Designing a nanobody against fox CD94

The target is natural killer cell antigen CD94, isoform X2, from Vulpes: MAVLLTESIQPTLSPGPITELQKGSDCCSCPKRWIGHQCNCYLFFDELKSWTESRDFCASQNSSLLHIQNRDELHFVSSSKRFYWIGVYYSKENGTWLWENGLALSQDLLQKIQTFDAKKCVIYSSSHSVLDVSCEDKHSFICKQELM

The starting nanobody, numbered sequentially along its chain, is: QVQLQESGGGLVQAGGSLRLSCAASGGTISDYNMGWFRQAPGKEREFVAASFRSGGSTYYADSVRGRFTISRDNAKNTVYLEMNSLKPEDTAVYYCAAERVGGSGPDDGGGDFFWGQGTQVTVSS

Predicted complex (target, then binder):
């Protein structure tokens, strides 16, 4: 199957292969170089950036840093086997790490984060593993666009 | 492109110690985030330890923190995993991994996470 996907793209990215545009399904039609899964669109971005740079890049693409909602999504993103920034922050008010949409991280999906330092950012490192690390470290990341 | 070769695995009694080595060639480890992962039969590969280039920070999975230590020797272009107080559940194939730091550019593909061949560690009770 060939899909032509288009979106605002940073100058440093090469275009993916020419693909036929897929339309008319219950799943989303994703921009060029974005991968569709379960009616969400994902951009796996291999250039390493700090957490803030990664978040800002995703925002510039009308998207957000990855937030993992269920086991199928966790399995899907784990196939790349990289260190990825994910879209969490430490909520001093709630005393825990939350996805940027305000929901708590599920211990059933991900290992509990080992420290609670609001100055830290979180990477996903492999099956169910998350680490709080320096936000200035450079890592790959995944942008996610949700359908309504 | 970097190539990684693990060594130092073997059979050890519970409570014992091993040191794994990961020799790199075709690249300089100071340009990479380095890590150790492991895979037991029938299970997915899991994170063990990481040494990030920036600041020399090290990180460990809960199951090994306090028992394992990752370190680098830039002169030998080698990364180590010191494993102490070994338990039977540490039995696995241990893989060294390298993630290139800095923009890799569009032509490096999504696979710029380089893996070694693995070395078997078996901990007997």
């Amino acid at each position: 199957m060939a899909v032509l996907l288009t979106e605002s793209i940073q100058p440093t990215l090469s275009p993916g292969p020419i693909t036929e545009l897929q339309k008319g399904s219950d799943c989303c039609s994703c921009p060029k170089r974005w991968i569709g899964h379960q009616c969400n669109c994902y951009l796996f971005f291999d250039e390493l950036k700090s957490w803030t740079e990664s978040r800002d890049f995703c925002a510039s693409q009308n998207s957000s840093l990855l937030h993992i909602q269920n086991r199928d999504e966790l399995h899907f993103v784990s196939s790349s086997k990289r260190f990825y920034w994910i879209g969490v922050y430490y909520s001093k008010e709630n005393g825990t790490w939350l996805w940027e949409n305000g929901l708590a991280l599920s211990q059933d999906l991900l290992q509990k984060i080992q420290t609670f330092d609001a100055k830290k950012c979180v990477i996903y490192s492999s099956s169910h593993s998350v680490l709080d690390v320096s936000c200035e470290d450079k890592h790959s990341f995944i942008c996610k666009q949700e359908l309504m | 492109q970097v190539q990684l070769q693990e060594s130092g695995g073997g059979l050890v009694q519970a409570g014992g110690s091993l040191r794994l080595s990961c020799a790199a060639s075709g690249g300089t480890i100071s340009d990479y985030n380095m890590g150790w992962f492991r895979q037991a039969p029938g299970k997915e590969r899991e994170f063990v330890a990481a040494s990030f280039r920036s600041g020399g920070s090290t990180y460990y999975a809960d199951s090994v923190r306090g028992r394992f230590t990752i370190s680098r020797d830039n002169a030998k272009n080698t990364v180590y995993l010191e494993m102490n107080s070994l338990k039977p559940e540490d039995t696995a194939v241990y893989y060294c991994a390298a993630e290139r730091v800095g923009g890799s550019g569009p032509d490096d593909g999504g696979g710029d996470f380089f893996w070694g061949q693995g070395t078997q560690v078996t901990v007997s009770s």

All structures and binding changes here are predictions, not measurements.

The first variant makes two CDR3 swaps, R100Y and D112G. The starting design has no dependable pose, so neither old residue has known contacts. With both swaps, predicted binding goes up, and this becomes the parent sequence. Tyr100 hydrogen bonds through its backbone to target Arg82, while Gly112 grazes target Ser80, Lys81 and Arg82. Neither contact needs the new side chain, so the benefit may come from loop shape.

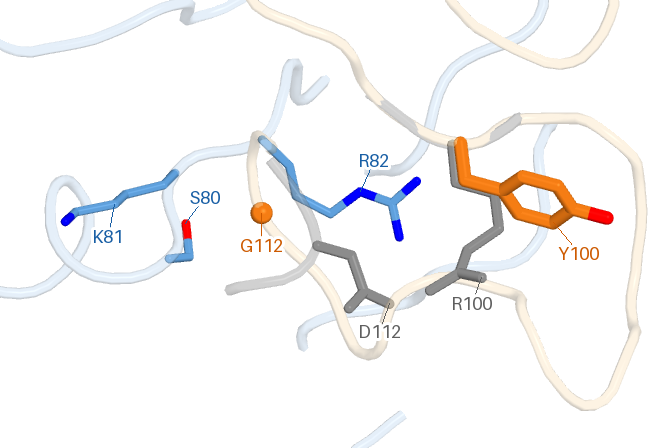
R100Y and D112G near target Ser80, Lys81 and Arg82, with old side chains gray, new ones orange and target residues blue. These views use one predicted model apiece and draw its polar contacts as dashes; a bond that most other predictions lack is treated as absent in the text.

Next come S54D and Y59R in CDR2, with E99D and Y100F in CDR3. Ser54 brushes target Asp137 and Lys138, and Tyr59 rests on target Val133 and hydrogen bonds to Ser134 and Asp137. Glu99 forms a salt bridge with target Arg82 and bonds to the Phe83 backbone, while Tyr100 has its backbone bond. The predicted outcome is a large loss of affinity, with no reliable pose. The shorter Asp99 may not reach both partners, though any of the four swaps could be responsible.

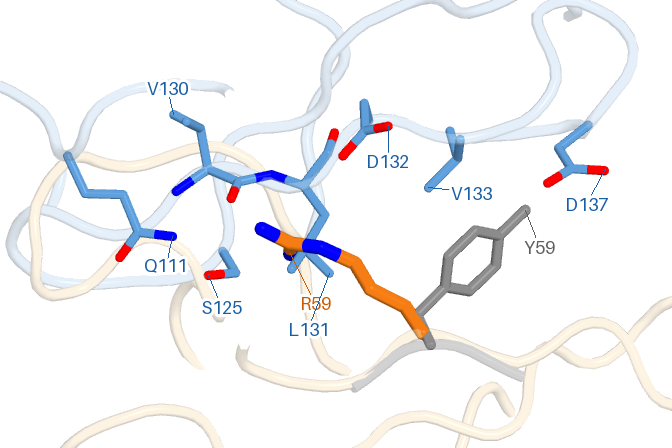
Y59R beside target Leu131, Val133 and Asp137.

Y59F and G111R alter the same CDR2 tyrosine and a CDR3 glycine that skims target Arg82. Per the model, the pair probably impairs recognition severely, leaving the pose uncertain. Phenylalanine lacks the hydroxyl available for bonding to target Ser134 and Asp137, and the added arginine may repel target Arg82.

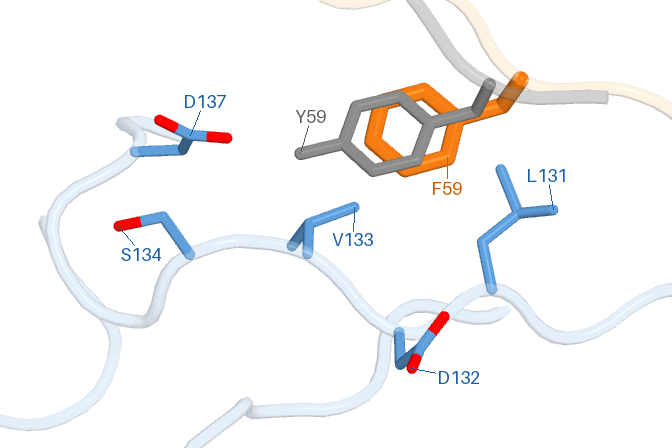
Y59F beside target Val133, Ser134 and Asp137.

E99V and Y100T replace both CDR3 residues that bond to target Arg82. Predicted binding drops sharply, and no convincing pose remains. Valine cannot form a salt bridge, a plausible cause, although Thr100 could also disturb the loop.

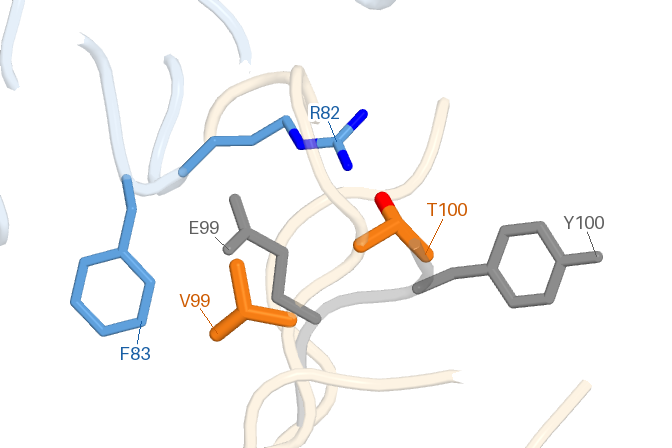
E99V and Y100T near target Arg82 and Phe83.

N33S shortens a CDR1 residue lying against target Phe83, and S54R enlarges the serine near target Asp137 and Lys138. Together they bring predicted binding down, without a settled pose. Lost packing or crowding by the long arginine could each account for it.

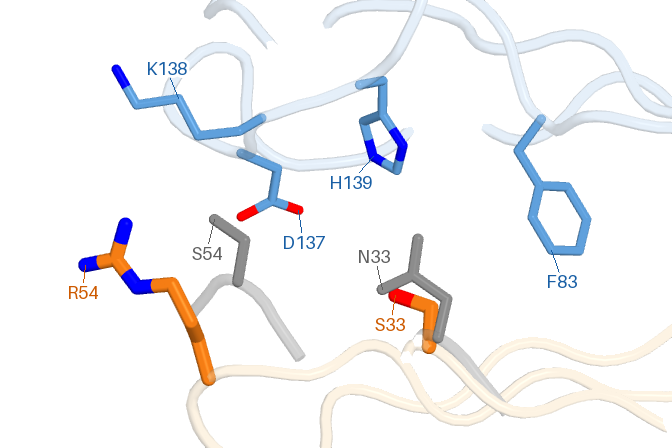
N33S and S54R near target Phe83, Asp137, Lys138 and His139.

P106V and D108N change two CDR3 residues with no lasting target contact. The prediction is a large gain of affinity, making this the parent sequence. Val106 nestles against target Leu43 and Phe45, and Asn108 grazes target Arg33. Binder Ser104 and Gly105 gain backbone hydrogen bonds to target Asp46, and framework Phe47 reaches target Phe83, while binder Phe52 leaves target Val133. Removing proline's constraint may let the loop lie along the target strand, with valine covering a hydrophobic patch, but the swaps are not tested separately.

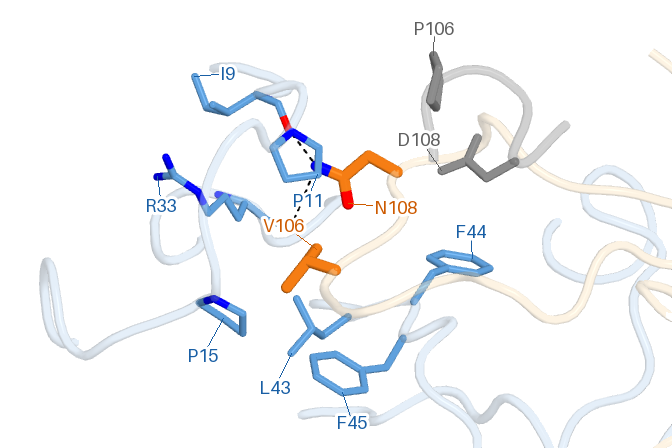
P106V and D108N near target Arg33, Leu43, Phe44 and Phe45.

D107A and F113V are also in CDR3. Asp107 pairs its backbone with target Phe44 and sits near the like charge of target Asp46. Phe113 bonds to the target Lys81 backbone and lies across Lys81, Arg82 and Phe83. According to the model, recognition probably suffers badly. Ala107 keeps its backbone bond, but Val113 loses both its bond and the Phe83 contact, and binder Glu44 loses a hydrogen bond to target Ser127. In this loop arrangement, those losses may outweigh any relief of charge repulsion.

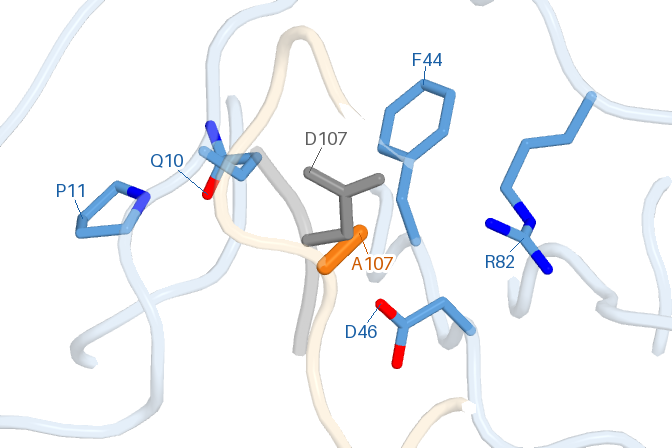
D107A beside target Phe44, Asp46 and Arg82.

R53L in CDR2 and G109P in CDR3 replace residues that make no consistent target contact. Binding is predicted to fall. The new residues make none either, but the pose moves. Binder Ser54 takes over from Tyr59 in bonding to target Asp137, and binder Ser104 and Gly105 lose their bonds to target Asp46. The cost therefore looks indirect.

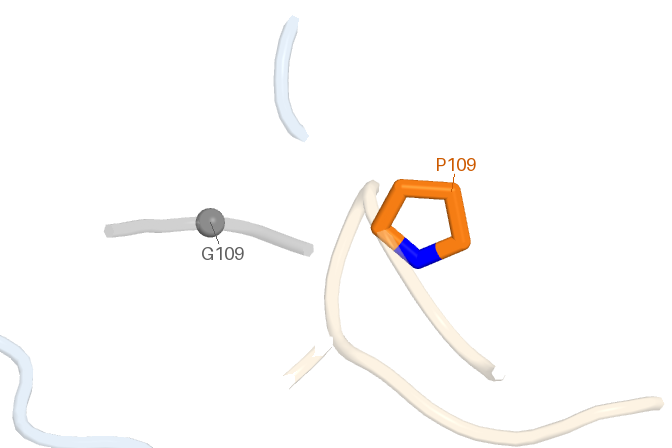
G109P, with no target residue close enough to be drawn.

S57I changes a CDR2 residue just touching target Asp137, and G112L a CDR3 residue just touching target Lys81 and Arg82. Against the parent sequence, computed binding is far down, with no trustworthy pose. Both put greasy bulk beside charged groups, which may suit neither spot.

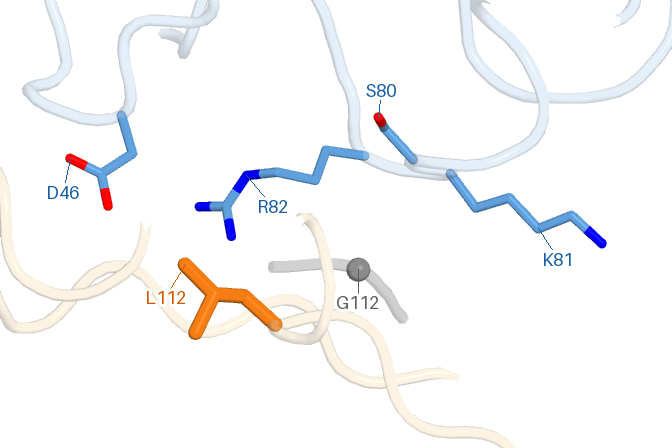
G112L near target Ser80, Lys81 and Arg82.

Another variant combines F52W, S54T, V106Y and G112E. Phe52 in CDR2 sits against target Phe83, Ile123 and His139, and Val106 against target Leu43 and Phe45. Ser54 lightly touches target Lys138, and Gly112 target Lys81 and Arg82. The expected outcome is a loss of affinity. Trp52 adds target Leu131 and Tyr106 adds target Arg33, while Thr54 and Glu112 remain marginal. Framework Phe37 comes off target Phe83, so the larger rings may gain contacts at the expense of overall fit.

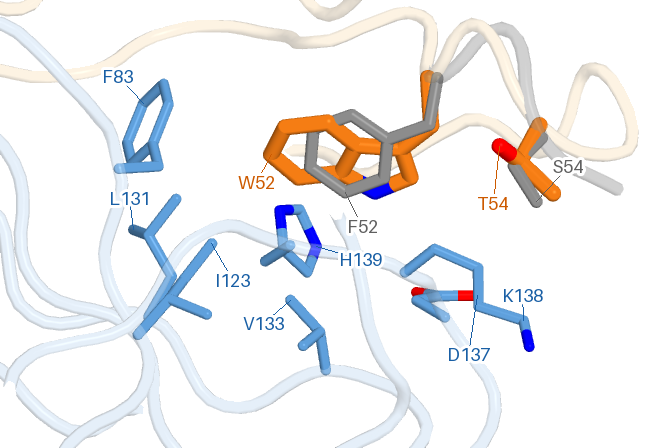
F52W and S54T near target Phe83, Ile123, Leu131, Lys138 and His139.

F52N, V101T, G111D and F113N all add polarity. Phe52 and Phe113 flank target Phe83, Val101 in CDR3 leans on target Leu48, and Gly111 skims target Arg82. The model suggests greatly impaired recognition and finds no firm pose. Stripping three hydrophobic contacts at once is the likely reason.

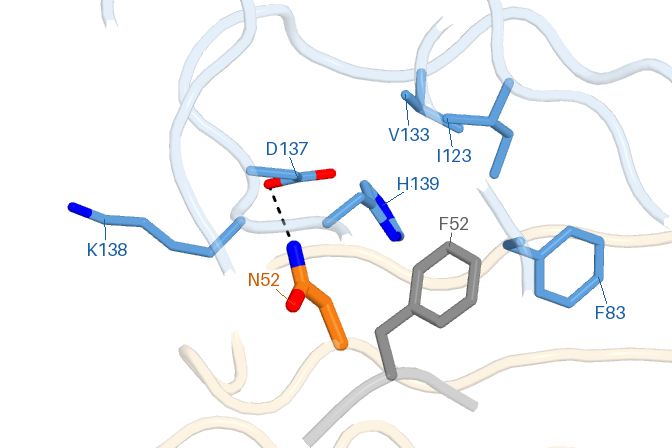
F52N near target Phe83, Ile123 and His139.

G105D and F113L alter the glycine whose backbone pairs with target Asp46 and the ring covering target Lys81 through Phe83. Predicted binding drops steeply, and the pose becomes unreliable. Asp105 would bring like charges together and restrict a flexible backbone, though Leu113 may contribute too.

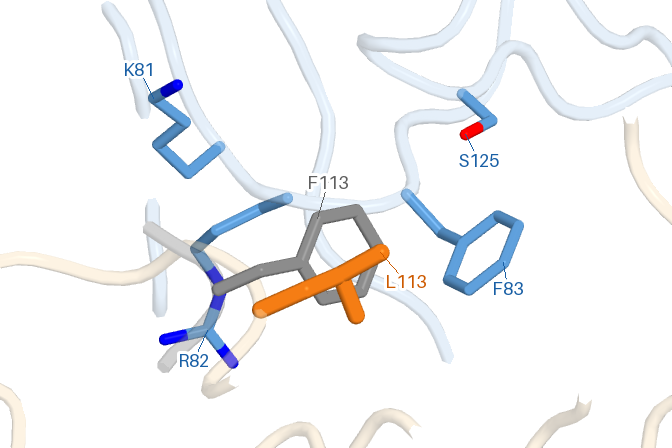
F113L beside target Lys81, Arg82 and Phe83.

D107A, G109P, G111Q and F113V are now tried together. Asp107 lies along target Phe44 and Asp46, Gly109 has no stable partner, Gly111 grazes target Arg82, and Phe113 covers target Lys81 through Phe83. With this set, predicted binding is up, and it becomes the parent sequence.

The pose shifts, and Pro109 settles against target Ile35, Phe44 and Ser79. Gln111 bonds through its backbone to target Arg82, Ala107 keeps its backbone bond, and Val113 touches only target Lys81 and Arg82. Framework Phe37 and Phe47 gain contacts around target Ser127 and Ser129, while binder Glu44 and Tyr59 lose hydrogen bonds. Three of these swaps appeared in poorer variants, so their value probably depends on a loop arrangement that seats the proline.

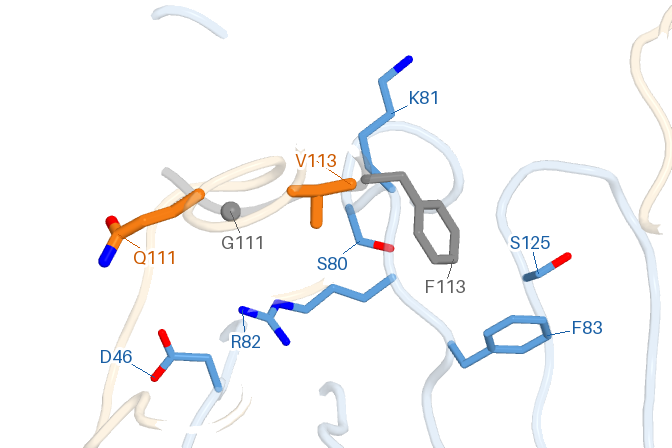
G111Q and F113V near target Lys81, Arg82 and Phe83.

S104N and G105I replace the two CDR3 residues whose backbones bond to target Asp46. The predicted result is a large loss of affinity, with no credible pose. Branched isoleucine may be unable to adopt glycine's backbone shape, though Asn104 cannot be cleared.

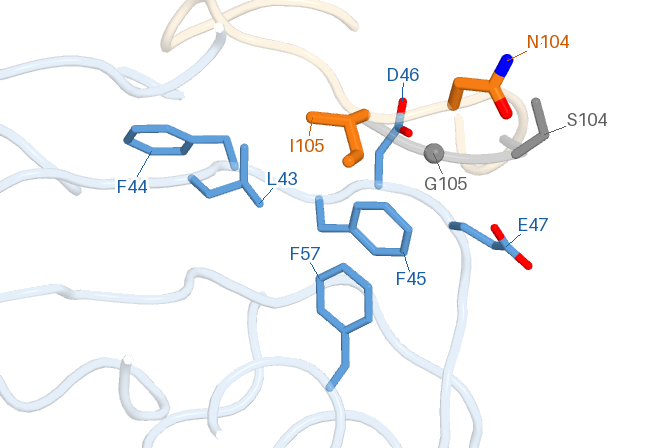
S104N and G105I near target Phe45, Asp46 and Glu47.

G103S changes a CDR3 glycine skirting target Asp46 and Glu47, while V113F restores the ring where valine meets target Lys81 and Arg82. Per the model, recognition is probably much weaker. Ser103 packs against target Asp46 and Phe113 regains target Phe83, but framework Phe37 loses target Phe83 and Ser127, and binder Phe52 loses target Leu131. In the shifted pose, Phe113 may compete with Phe37 for space, or Ser103 may distort the loop.

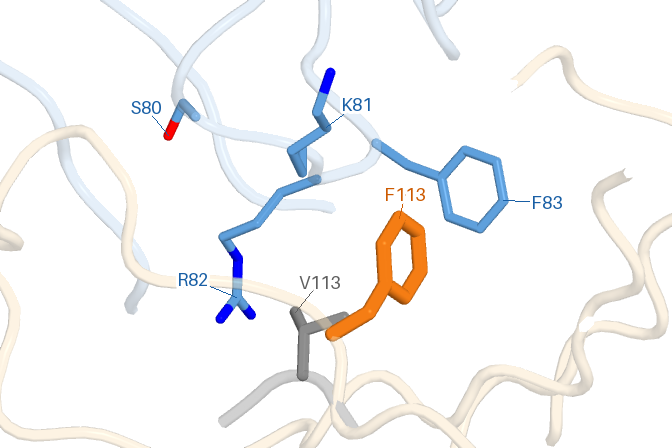
V113F beside target Lys81, Arg82 and Phe83.

R53L and N108D change a CDR2 and a CDR3 residue, both without steady target partners. Predicted binding rises, and the variant becomes the parent sequence. Neither new residue gains a steady partner, so the contacts do not explain the improvement.

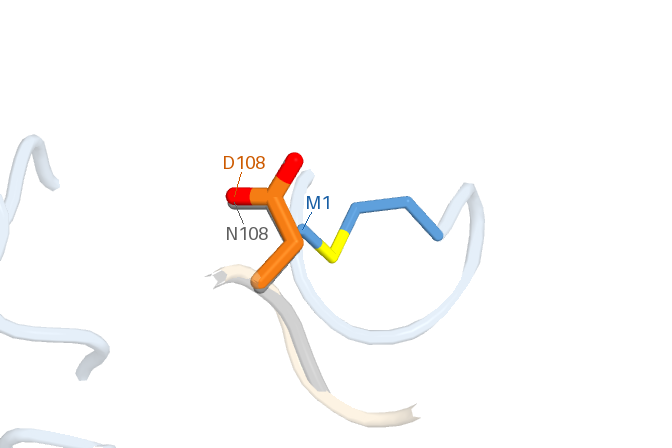
N108D with target Met1.

S54R and G105S replace the serine now packed against target Asp137 and Lys138, where it bonds to the Lys138 backbone, and the glycine paired with target Asp46. With these swaps, predicted binding is far down and the pose is in doubt. Both sites may simply lack room, consistent with every earlier variant that enlarged either one.

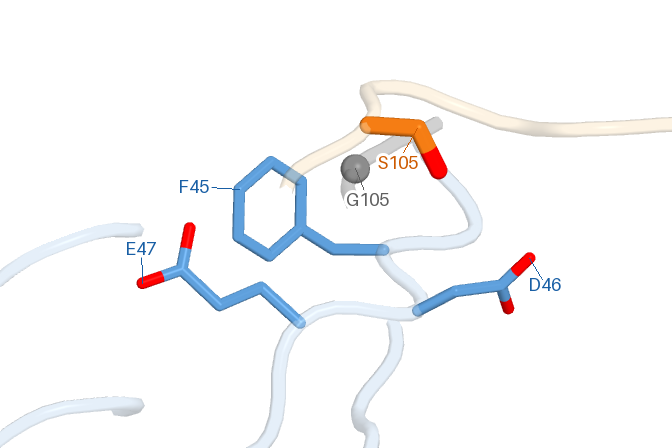
G105S near target Phe45, Asp46 and Glu47.

The best design overall is the variant made with R53L and N108D, predicted to bind far better than the start and with a confidently modelled interface. It carries R53L, R100Y, P106V, D107A, G109P, G111Q, D112G and F113V, with position 108 back at its original aspartate.

Its sequence is: QVQLQESGGGLVQAGGSLRLSCAASGGTISDYNMGWFRQAPGKEREFVAASFLSGGSTYYADSVRGRFTISRDNAKNTVYLEMNSLKPEDTAVYYCAAEYVGGSGVADPGQGVFWGQGTQVTVSS

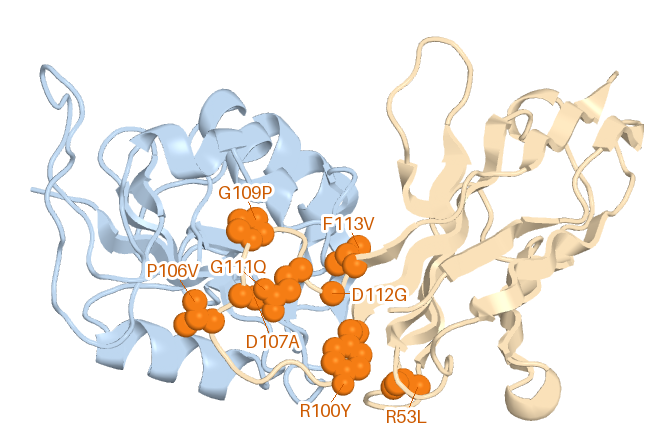
The final complex, with the target pale blue, the binder pale orange and side chains that differ from the start as orange spheres.

For this target, the predictions favor a CDR3 that runs along target Leu43 through Asp46 and bonds largely through its backbone. That means small Ser104, flexible Gly105 and Ala107, with compact hydrophobic residues as anchors: Val101 on target Leu48, Val106 on target Leu43 and Phe45, and Pro109 on target Ile35 and Phe44. Binder Gly110 adds backbone bonds to target Ser79 and Ser80.

They also favor aromatic rings around target Phe83, supplied by binder Phe37, Phe47 and Phe52, with Tyr59 covering target Leu131 and Val133. Target Arg82 is best served by the full-length acid Glu99 and backbone bonds from binder Tyr100 and Gln111. In the final pose, valine appears to suit binder position 113, and a small serine suits position 54.

The predictions argue against enlarging binder positions 54, 105 or 112, making the hydrophobic anchors polar, or replacing Glu99 or Tyr59. Since every variant changes several residues, these preferences are inferences, and a swap that fares poorly in one loop arrangement can belong in another.